Designing a minibinder for a winged helix protein

The binder covers an exposed strand edge and a neighbouring, largely hydrophobic helical patch on its target, a winged helix DNA-binding domain-containing protein from Actinomycetota. Every structure and binding outcome here comes from prediction, and none has been measured.

Target sequence: MSESPRSPGDRSAASDAPAPAFHELIHSPVRLRICGMLRPADEVEFAVLRDILQLKDANLSKNLKLLAEAGLVDLRKEFSPRRNDARKLTWVTLTDAGHAALASHLAALRAIAEGDPLLGP

Starting binder, 91 residues: GDEELRKETPAARIKYKGRTIDLHLIPHPDPNIVRFAAFDNGERVVLADLVITPDNEAYGIITPNPSKEAVEIFEKAAEILFIFFNVKKAN

Computed backbone of the complex, before any changes:
Amino acid sequence: MSESPRSPGDRSAASDAPAPAFHELIHSPVRLRICGMLRPADEVEFAVLRDILQLKDANLSKNLKLLAEAGLVDLRKEFSPRRNDARKLTWVTLTDAGHAALASHLAALRAIAEGDPLLGP
Amino acid sequence: GDEELRKETPAARIKYKGRTIDLHLIPHPDPNIVRFAAFDNGERVVLADLVITPDNEAYGIITPNPSKEAVEIFEKAAEILFIFFNVKKAN
Repeated sequence: MSESPRSPGDRSAASDAPAPAFHELIHSPVRLRICGMLRPADEVEFAVLRDILQLKDANLSKNLKLLAEAGLVDLRKEFSPRRNDARKLTWVTLTDAGHAALASHLAALRAIAEGDPLLGP
Repeated sequence: GDEELRKETPAARIKYKGRTIDLHLIPHPDPNIVRFAAFDNGERVVLADLVITPDNEAYGIITPNPSKEAVEIFEKAAEILFIFFNVKKAN
């Protein structure tokens, strides 16, 4: 069993727990999983999201559009760096608003699961 | 090699000390091994495997004698890949 001592600044992070707030758009198995995959990365490529989530292009595209229209993700296009691949690449980033919404939604789910009846849709 | 991998599309990008790190997944014939490399400004700084156990946990194997920065980048990359592949760090 290994120990991981707290960093000197972790005390303030523990006291800054987000206020619970349920987010209907994130409360979908697919969209919650998308947000979760984006959270630790700076950006993730569309095909990688699609393949890991085992979704068809249209399904992932529709869900990303919904998140983007709500300001929770950004989509960035670039040309592929490969010589023999003319396709545009789509990079997906969770925005600051997306990070905050995900964190508050997870806090709301935790409160609901622990029996706090004051939180809900 | 590294030159060919650098030309491939990264799977993800992460920030490390203000720099962008390109994370590449490398095909491996064993489906329980997630092989990956991390590039810092075009230089490969991590080459490692996550080994997925039957209990849906994973542990990492990195090349010997990694620098402190390589270990830190490896740990950030592994955190991402735990989520991507829905596995937990092995005890």

The binder's first strand pairs with the target's backbone along Asp42 to Glu45, and the loop before it rests on target Leu89 and Trp91. Its second helix lies across target Met37, Pro40 and Ile52. Each mutant is made from, and compared with, the best design so far, called the working design.

1. Is it neutral for binding to change isoleucine 83 to alanine and lysine 88 to alanine? Result: no, the pair is predicted to be beneficial. In the second helix, Ile83 sits against target Met37 and Pro40, whereas Ala83 only grazes Gly36 and Pro40. Ala88 brushes target Ile52, where lysine has no lasting contact, and binder Glu79 gains a salt bridge to target Arg39. Smaller side chains may let the helix settle better, though neither change can be credited alone. Both enter the working design.

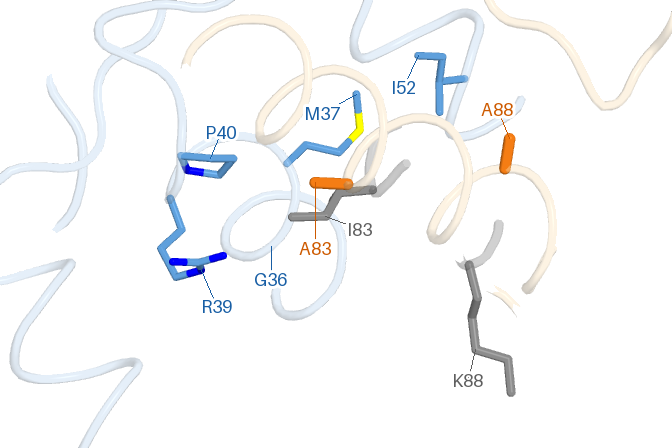
Isoleucine 83 to alanine and lysine 88 to alanine, with old side chains gray, new ones orange, and target Gly36, Met37, Arg39, Pro40 and Ile52 blue. Only one of the repeated predictions is pictured each time, with dashes for its possible hydrogen bonds; the text counts only contacts that most of the models share.

2. Would a mutant changing lysine 7 to alanine and phenylalanine 84 to leucine bind the target better or worse than the working design? Result: far worse in the prediction, which finds no reliable placement for the mutant. Lys7, in the first helix, merely skims target Arg83, but Phe84, in the second, nestles among target Met37, Val44, Val48 and Ile52. Leucine probably underfills this hydrophobic hollow, although the two changes are not separated. Neither is kept.

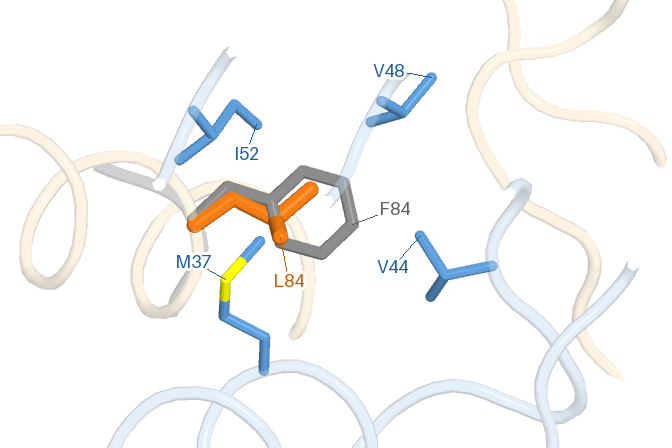
Phenylalanine 84 to leucine, with target Met37, Val44, Val48 and Ile52.

3. Does changing glutamate 79 to lysine hurt or help? Result: neither, as predicted binding is about the same. This second-helix residue gives up its salt bridge to target Arg39 and most of its contact with Pro40, so these interactions seem to contribute little. Glu79 stays.

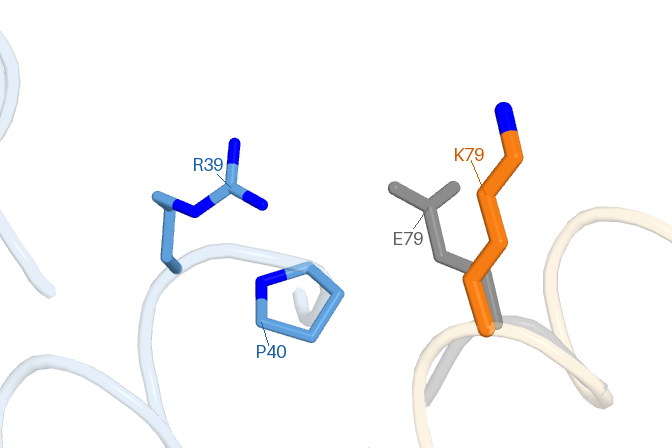
Glutamate 79 to lysine, beside target Arg39 and Pro40.

4. Suppose arginine 13 changes to histidine and alanine 88 to phenylalanine: would the binder be poorer? Result: no, it is predicted to be about as good. In the first strand, His13 loses arginine's salt bridges to target Glu43 and Glu78, but hydrogen-bonds to Glu43 and preserves the backbone pairing and the contact with target Trp91. Phe88 leans on target Ile52 while binder Phe84 loses that contact, so gains and losses may cancel. Neither change is kept.

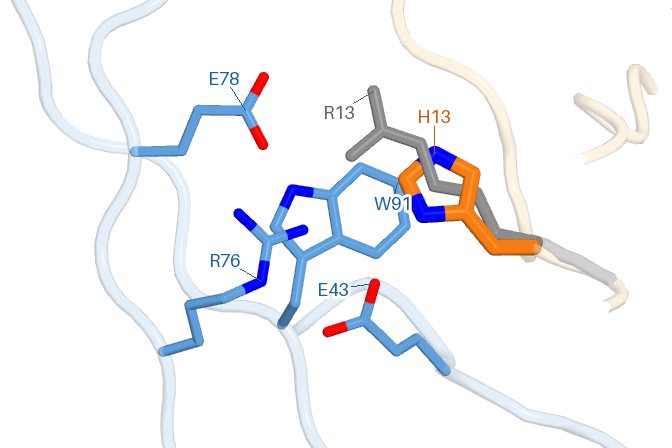
Arginine 13 to histidine, with target Glu43, Arg76, Glu78 and Trp91.

5. Would you expect changing alanine 12 to asparagine and arginine 13 to leucine to improve, impair or maintain binding? Result: the pair is predicted to impair it greatly, leaving no trustworthy bound arrangement. Ala12 lies close to target Glu43, Val44 and Trp91, where asparagine may crowd the paired strands. Leucine also cannot replace arginine's polar bonds to the target's glutamates. Either could be responsible, and both are dropped.

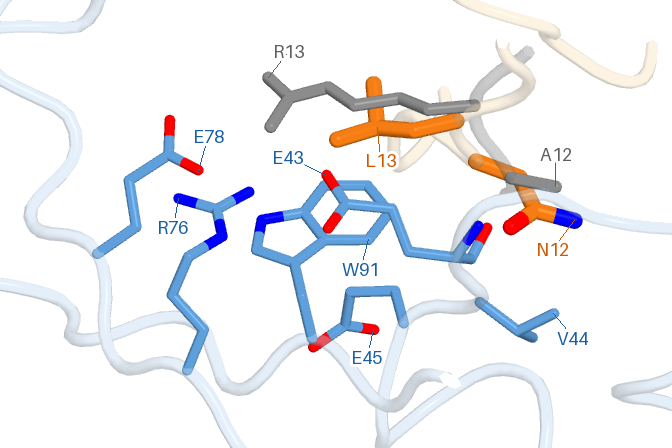
Alanine 12 to asparagine and arginine 13 to leucine, overlaid on the earlier design's pose near target Glu43, Val44, Glu78 and Trp91.

6. Is alanine 90 to leucine a neutral change? Result: no, it benefits predicted binding. Near the end of the second helix, either residue makes a backbone hydrogen bond to target Arg33. Binder Asn91 shifts its hydrogen bond from the backbone of target Ile52 to that of Leu53, but the contacts do not clearly explain the gain. Leu90 joins the working design.

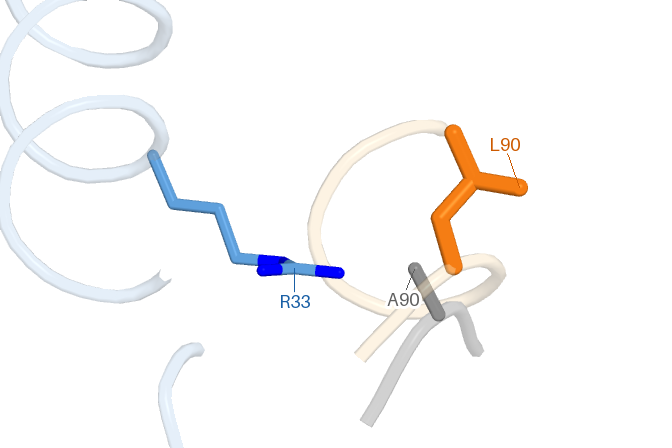
Alanine 90 to leucine, beside target Arg33.

7. Would a mutant changing isoleucine 14 to aspartate and alanine 88 to methionine bind better or worse? Result: worse, according to the prediction. Met88 fits more closely than alanine against target Ile52, but Asp14 puts a negative charge near target Asp42, which isoleucine touches lightly. Repulsion may disturb the first strand, where binder Lys15 loses a backbone hydrogen bond to Asp42 and binder Ala11 leaves target Val48. Neither change is kept.

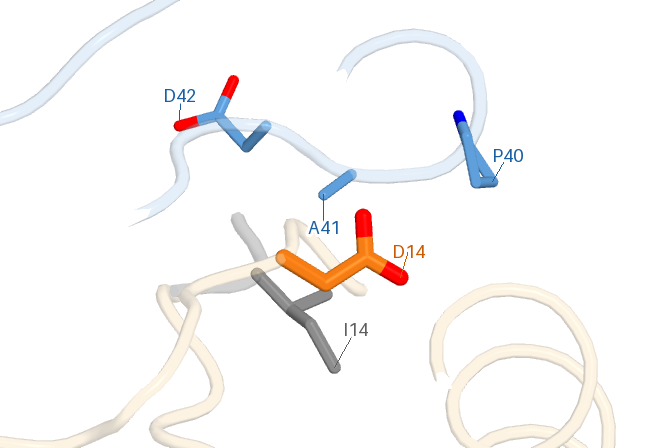
Isoleucine 14 to aspartate, with target Pro40, Ala41 and Asp42.

8. Does changing histidine 24 to glutamate hurt or help? Result: it hurts modelled binding. His24, in the second strand, has no stable target contact, while glutamate just reaches target Arg82. Although those charges are complementary, binder Thr9 loses its packing against target Glu45 and Leu89, suggesting that the loop shifts. The cause is uncertain, and His24 stays.

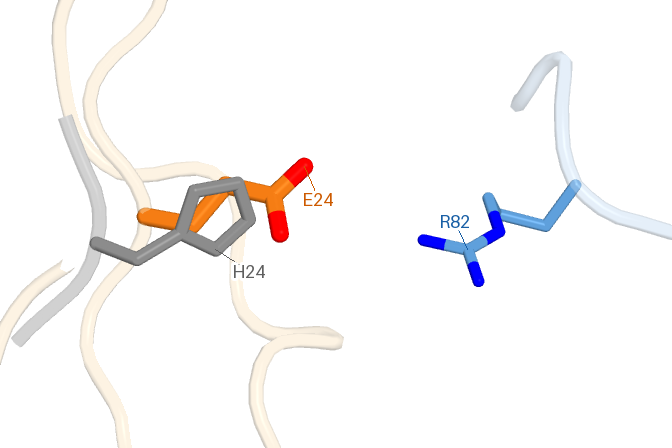
Histidine 24 to glutamate, near target Arg82.

9. Is changing alanine 12 to glutamine and glutamate 79 to phenylalanine likely to improve, impair or maintain binding? Result: severe impairment is predicted, and the mutant cannot be placed with confidence. Phenylalanine cannot form the salt bridge to target Arg39, but mutant 3 tolerates that loss. Suspicion therefore falls on glutamine crowding the strand near target Val44, though a cost from the new ring remains possible. Both changes are dropped.

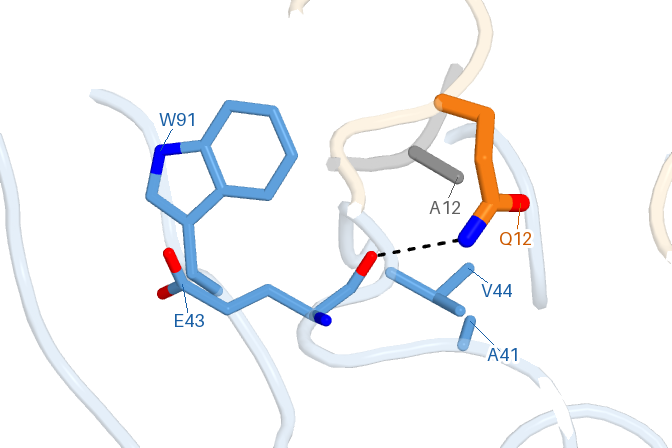
Alanine 12 to glutamine, with target Ala41, Glu43, Val44 and Trp91.

10. Is it neutral to change tyrosine 59 to threonine and isoleucine 80 to valine? Result: yes, computed binding is about the same. Position 59, in the fifth strand, makes no sustained target contact either way. In the second helix, valine covers target Pro40 and Ala41 as isoleucine does, so the shorter branched side chain appears sufficient. The working design stands.

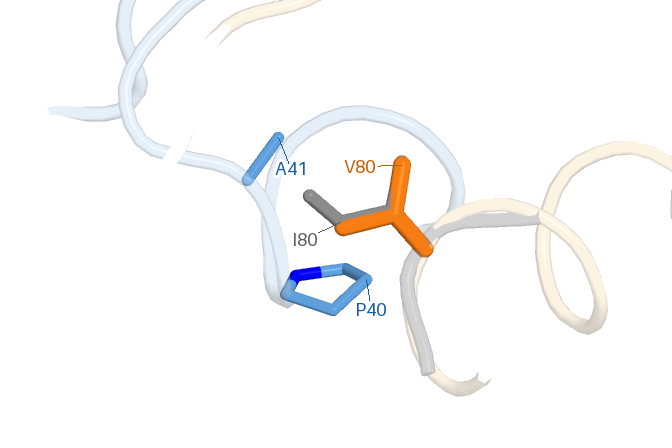
Isoleucine 80 to valine, beside target Pro40 and Ala41.

11. Would changing glutamate 79 to tyrosine and phenylalanine 84 to aspartate give better or worse binding? Result: far worse by prediction, with no dependable model of the complex. Tyrosine removes the charge that pairs with target Arg39, but the likelier problem is aspartate replacing the ring among target Met37, Val44, Val48 and Ile52. Burying a charge in such nonpolar surroundings is generally costly. Neither change is kept.

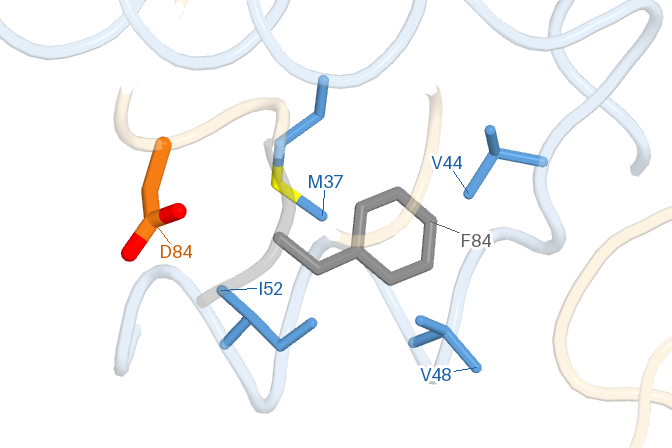
Phenylalanine 84 to aspartate, overlaid on the earlier design's pose among target Met37, Val44, Val48 and Ile52.

12. Does changing tyrosine 59 to valine hurt or help? Result: neither, in the prediction. The old and new side chains both lack a persistent target contact, which fits the tolerance seen in mutant 10. Tyr59 stays.

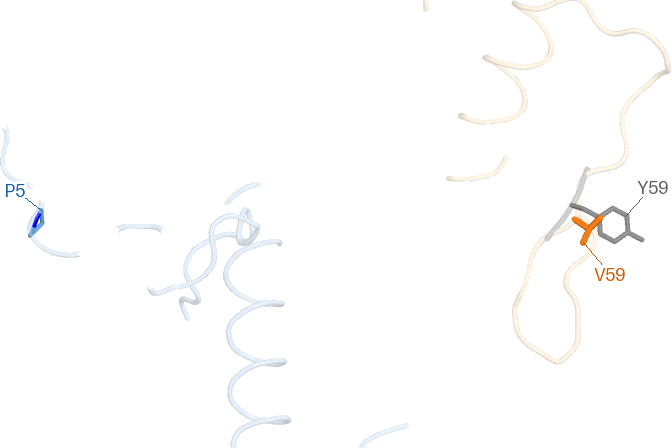
Tyrosine 59 to valine, shown with target Pro5.

13. Suppose arginine 13 changes to tyrosine and asparagine 91 to alanine: would the binder be poorer? Result: yes, it is predicted to be much poorer. Tyr13 still lies against target Glu43 and Trp91, but loses the salt bridges and the backbone bonds to target Asp42 and Glu43. Binder Ala11 also unpairs from target Glu45. At the binder's tip, Ala91 gives up asparagine's hold on target Leu53. Broken strand pairing is a plausible cause, though both changes may contribute. Both are dropped.

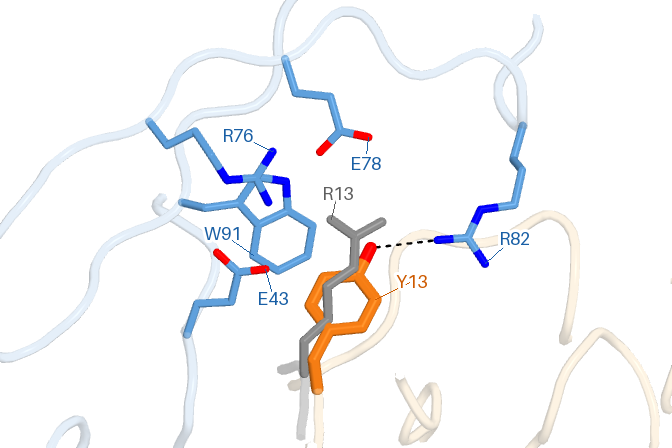
Arginine 13 to tyrosine, with target Glu43, Arg76, Glu78, Arg82 and Trp91.

14. Would you expect changing isoleucine 80 to valine and leucine 81 to methionine to improve, impair or maintain binding? Result: the pair is predicted to improve it. Val80 retains the contacts with target Pro40 and Ala41, while its helix neighbour at 81 has no regular target contact before or after. Binder Thr9 gains packing against target Trp91, and binder Glu79 loses its salt bridge. Since Val80 also appears in the neutral mutant 10, Met81 may be adjusting the binder's internal packing, but it is not tested alone. Both enter the working design.

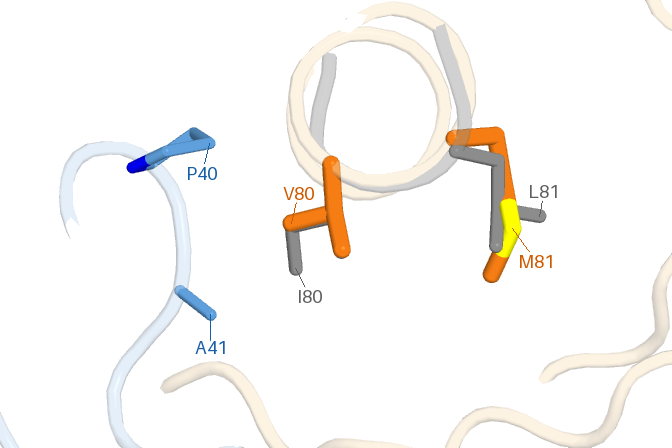
Isoleucine 80 to valine and leucine 81 to methionine, with target Pro40 and Ala41.

15. Is arginine 13 to lysine a neutral change? Result: yes, expected binding is about the same. Lysine loses the salt bridges to target Glu43 and Glu78, yet preserves the backbone pairing and the packing against target Glu43 and Trp91. As with histidine, these seem to matter more than the bridges. Arg13 stays.

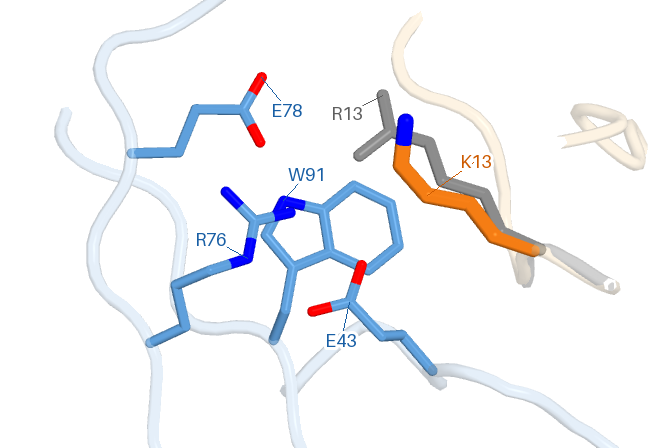
Arginine 13 to lysine, with target Glu43, Arg76, Glu78 and Trp91.

16. Would a mutant changing glutamate 8 to threonine and alanine 88 to tryptophan bind better or worse? Result: neither, as modelled binding is similar. In the loop, Thr8 loses a glancing contact with target Arg82. Trp88, for all its bulk, only brushes target Ile52 and Gln54, suggesting that both positions are peripheral. Neither change is kept.

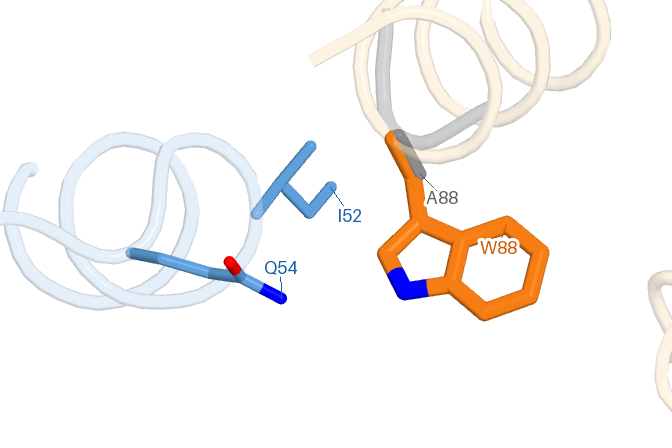
Alanine 88 to tryptophan, near target Ile52 and Gln54.

The best design overall is mutant 14, which differs from the start by Val80, Met81, Ala83, Ala88 and Leu90. It is predicted to bind far better than the starting binder, with a confidently modelled interface.

Final sequence: GDEELRKETPAARIKYKGRTIDLHLIPHPDPNIVRFAAFDNGERVVLADLVITPDNEAYGIITPNPSKEAVEIFEKAAEVMFAFFNVAKLN

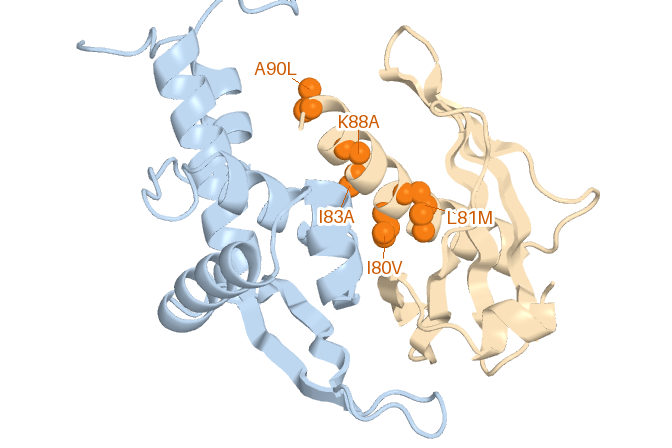
The whole final complex, with the target pale blue, the binder pale orange and side chains that differ from the start as orange spheres.

Against this target, the predictions favor a binder whose residues 11 and 13 pair with the target's strand edge, while Thr9 and Pro10 cover target Trp91. They favor small alanine at 12, and at 13 a side chain that preserves the pairing, such as arginine, lysine or histidine. In the second helix, they favor aromatic Phe84 in the hydrophobic hollow, with Val87 against target Met37, Ile52 and Leu53. A branched nonpolar residue at 80 and alanine at 83 cover target Pro40, and binder Asn91 holds target Leu53. Met81 and Leu90 belong to the favored design for less obvious reasons, while positions 59 and 88 appear permissive.

The predictions argue against glutamate at 24. With less certainty, because these changes come in pairs, they also argue against larger polar residues at 12, leucine or tyrosine at 13, aspartate at 14, and a smaller or charged replacement for Phe84.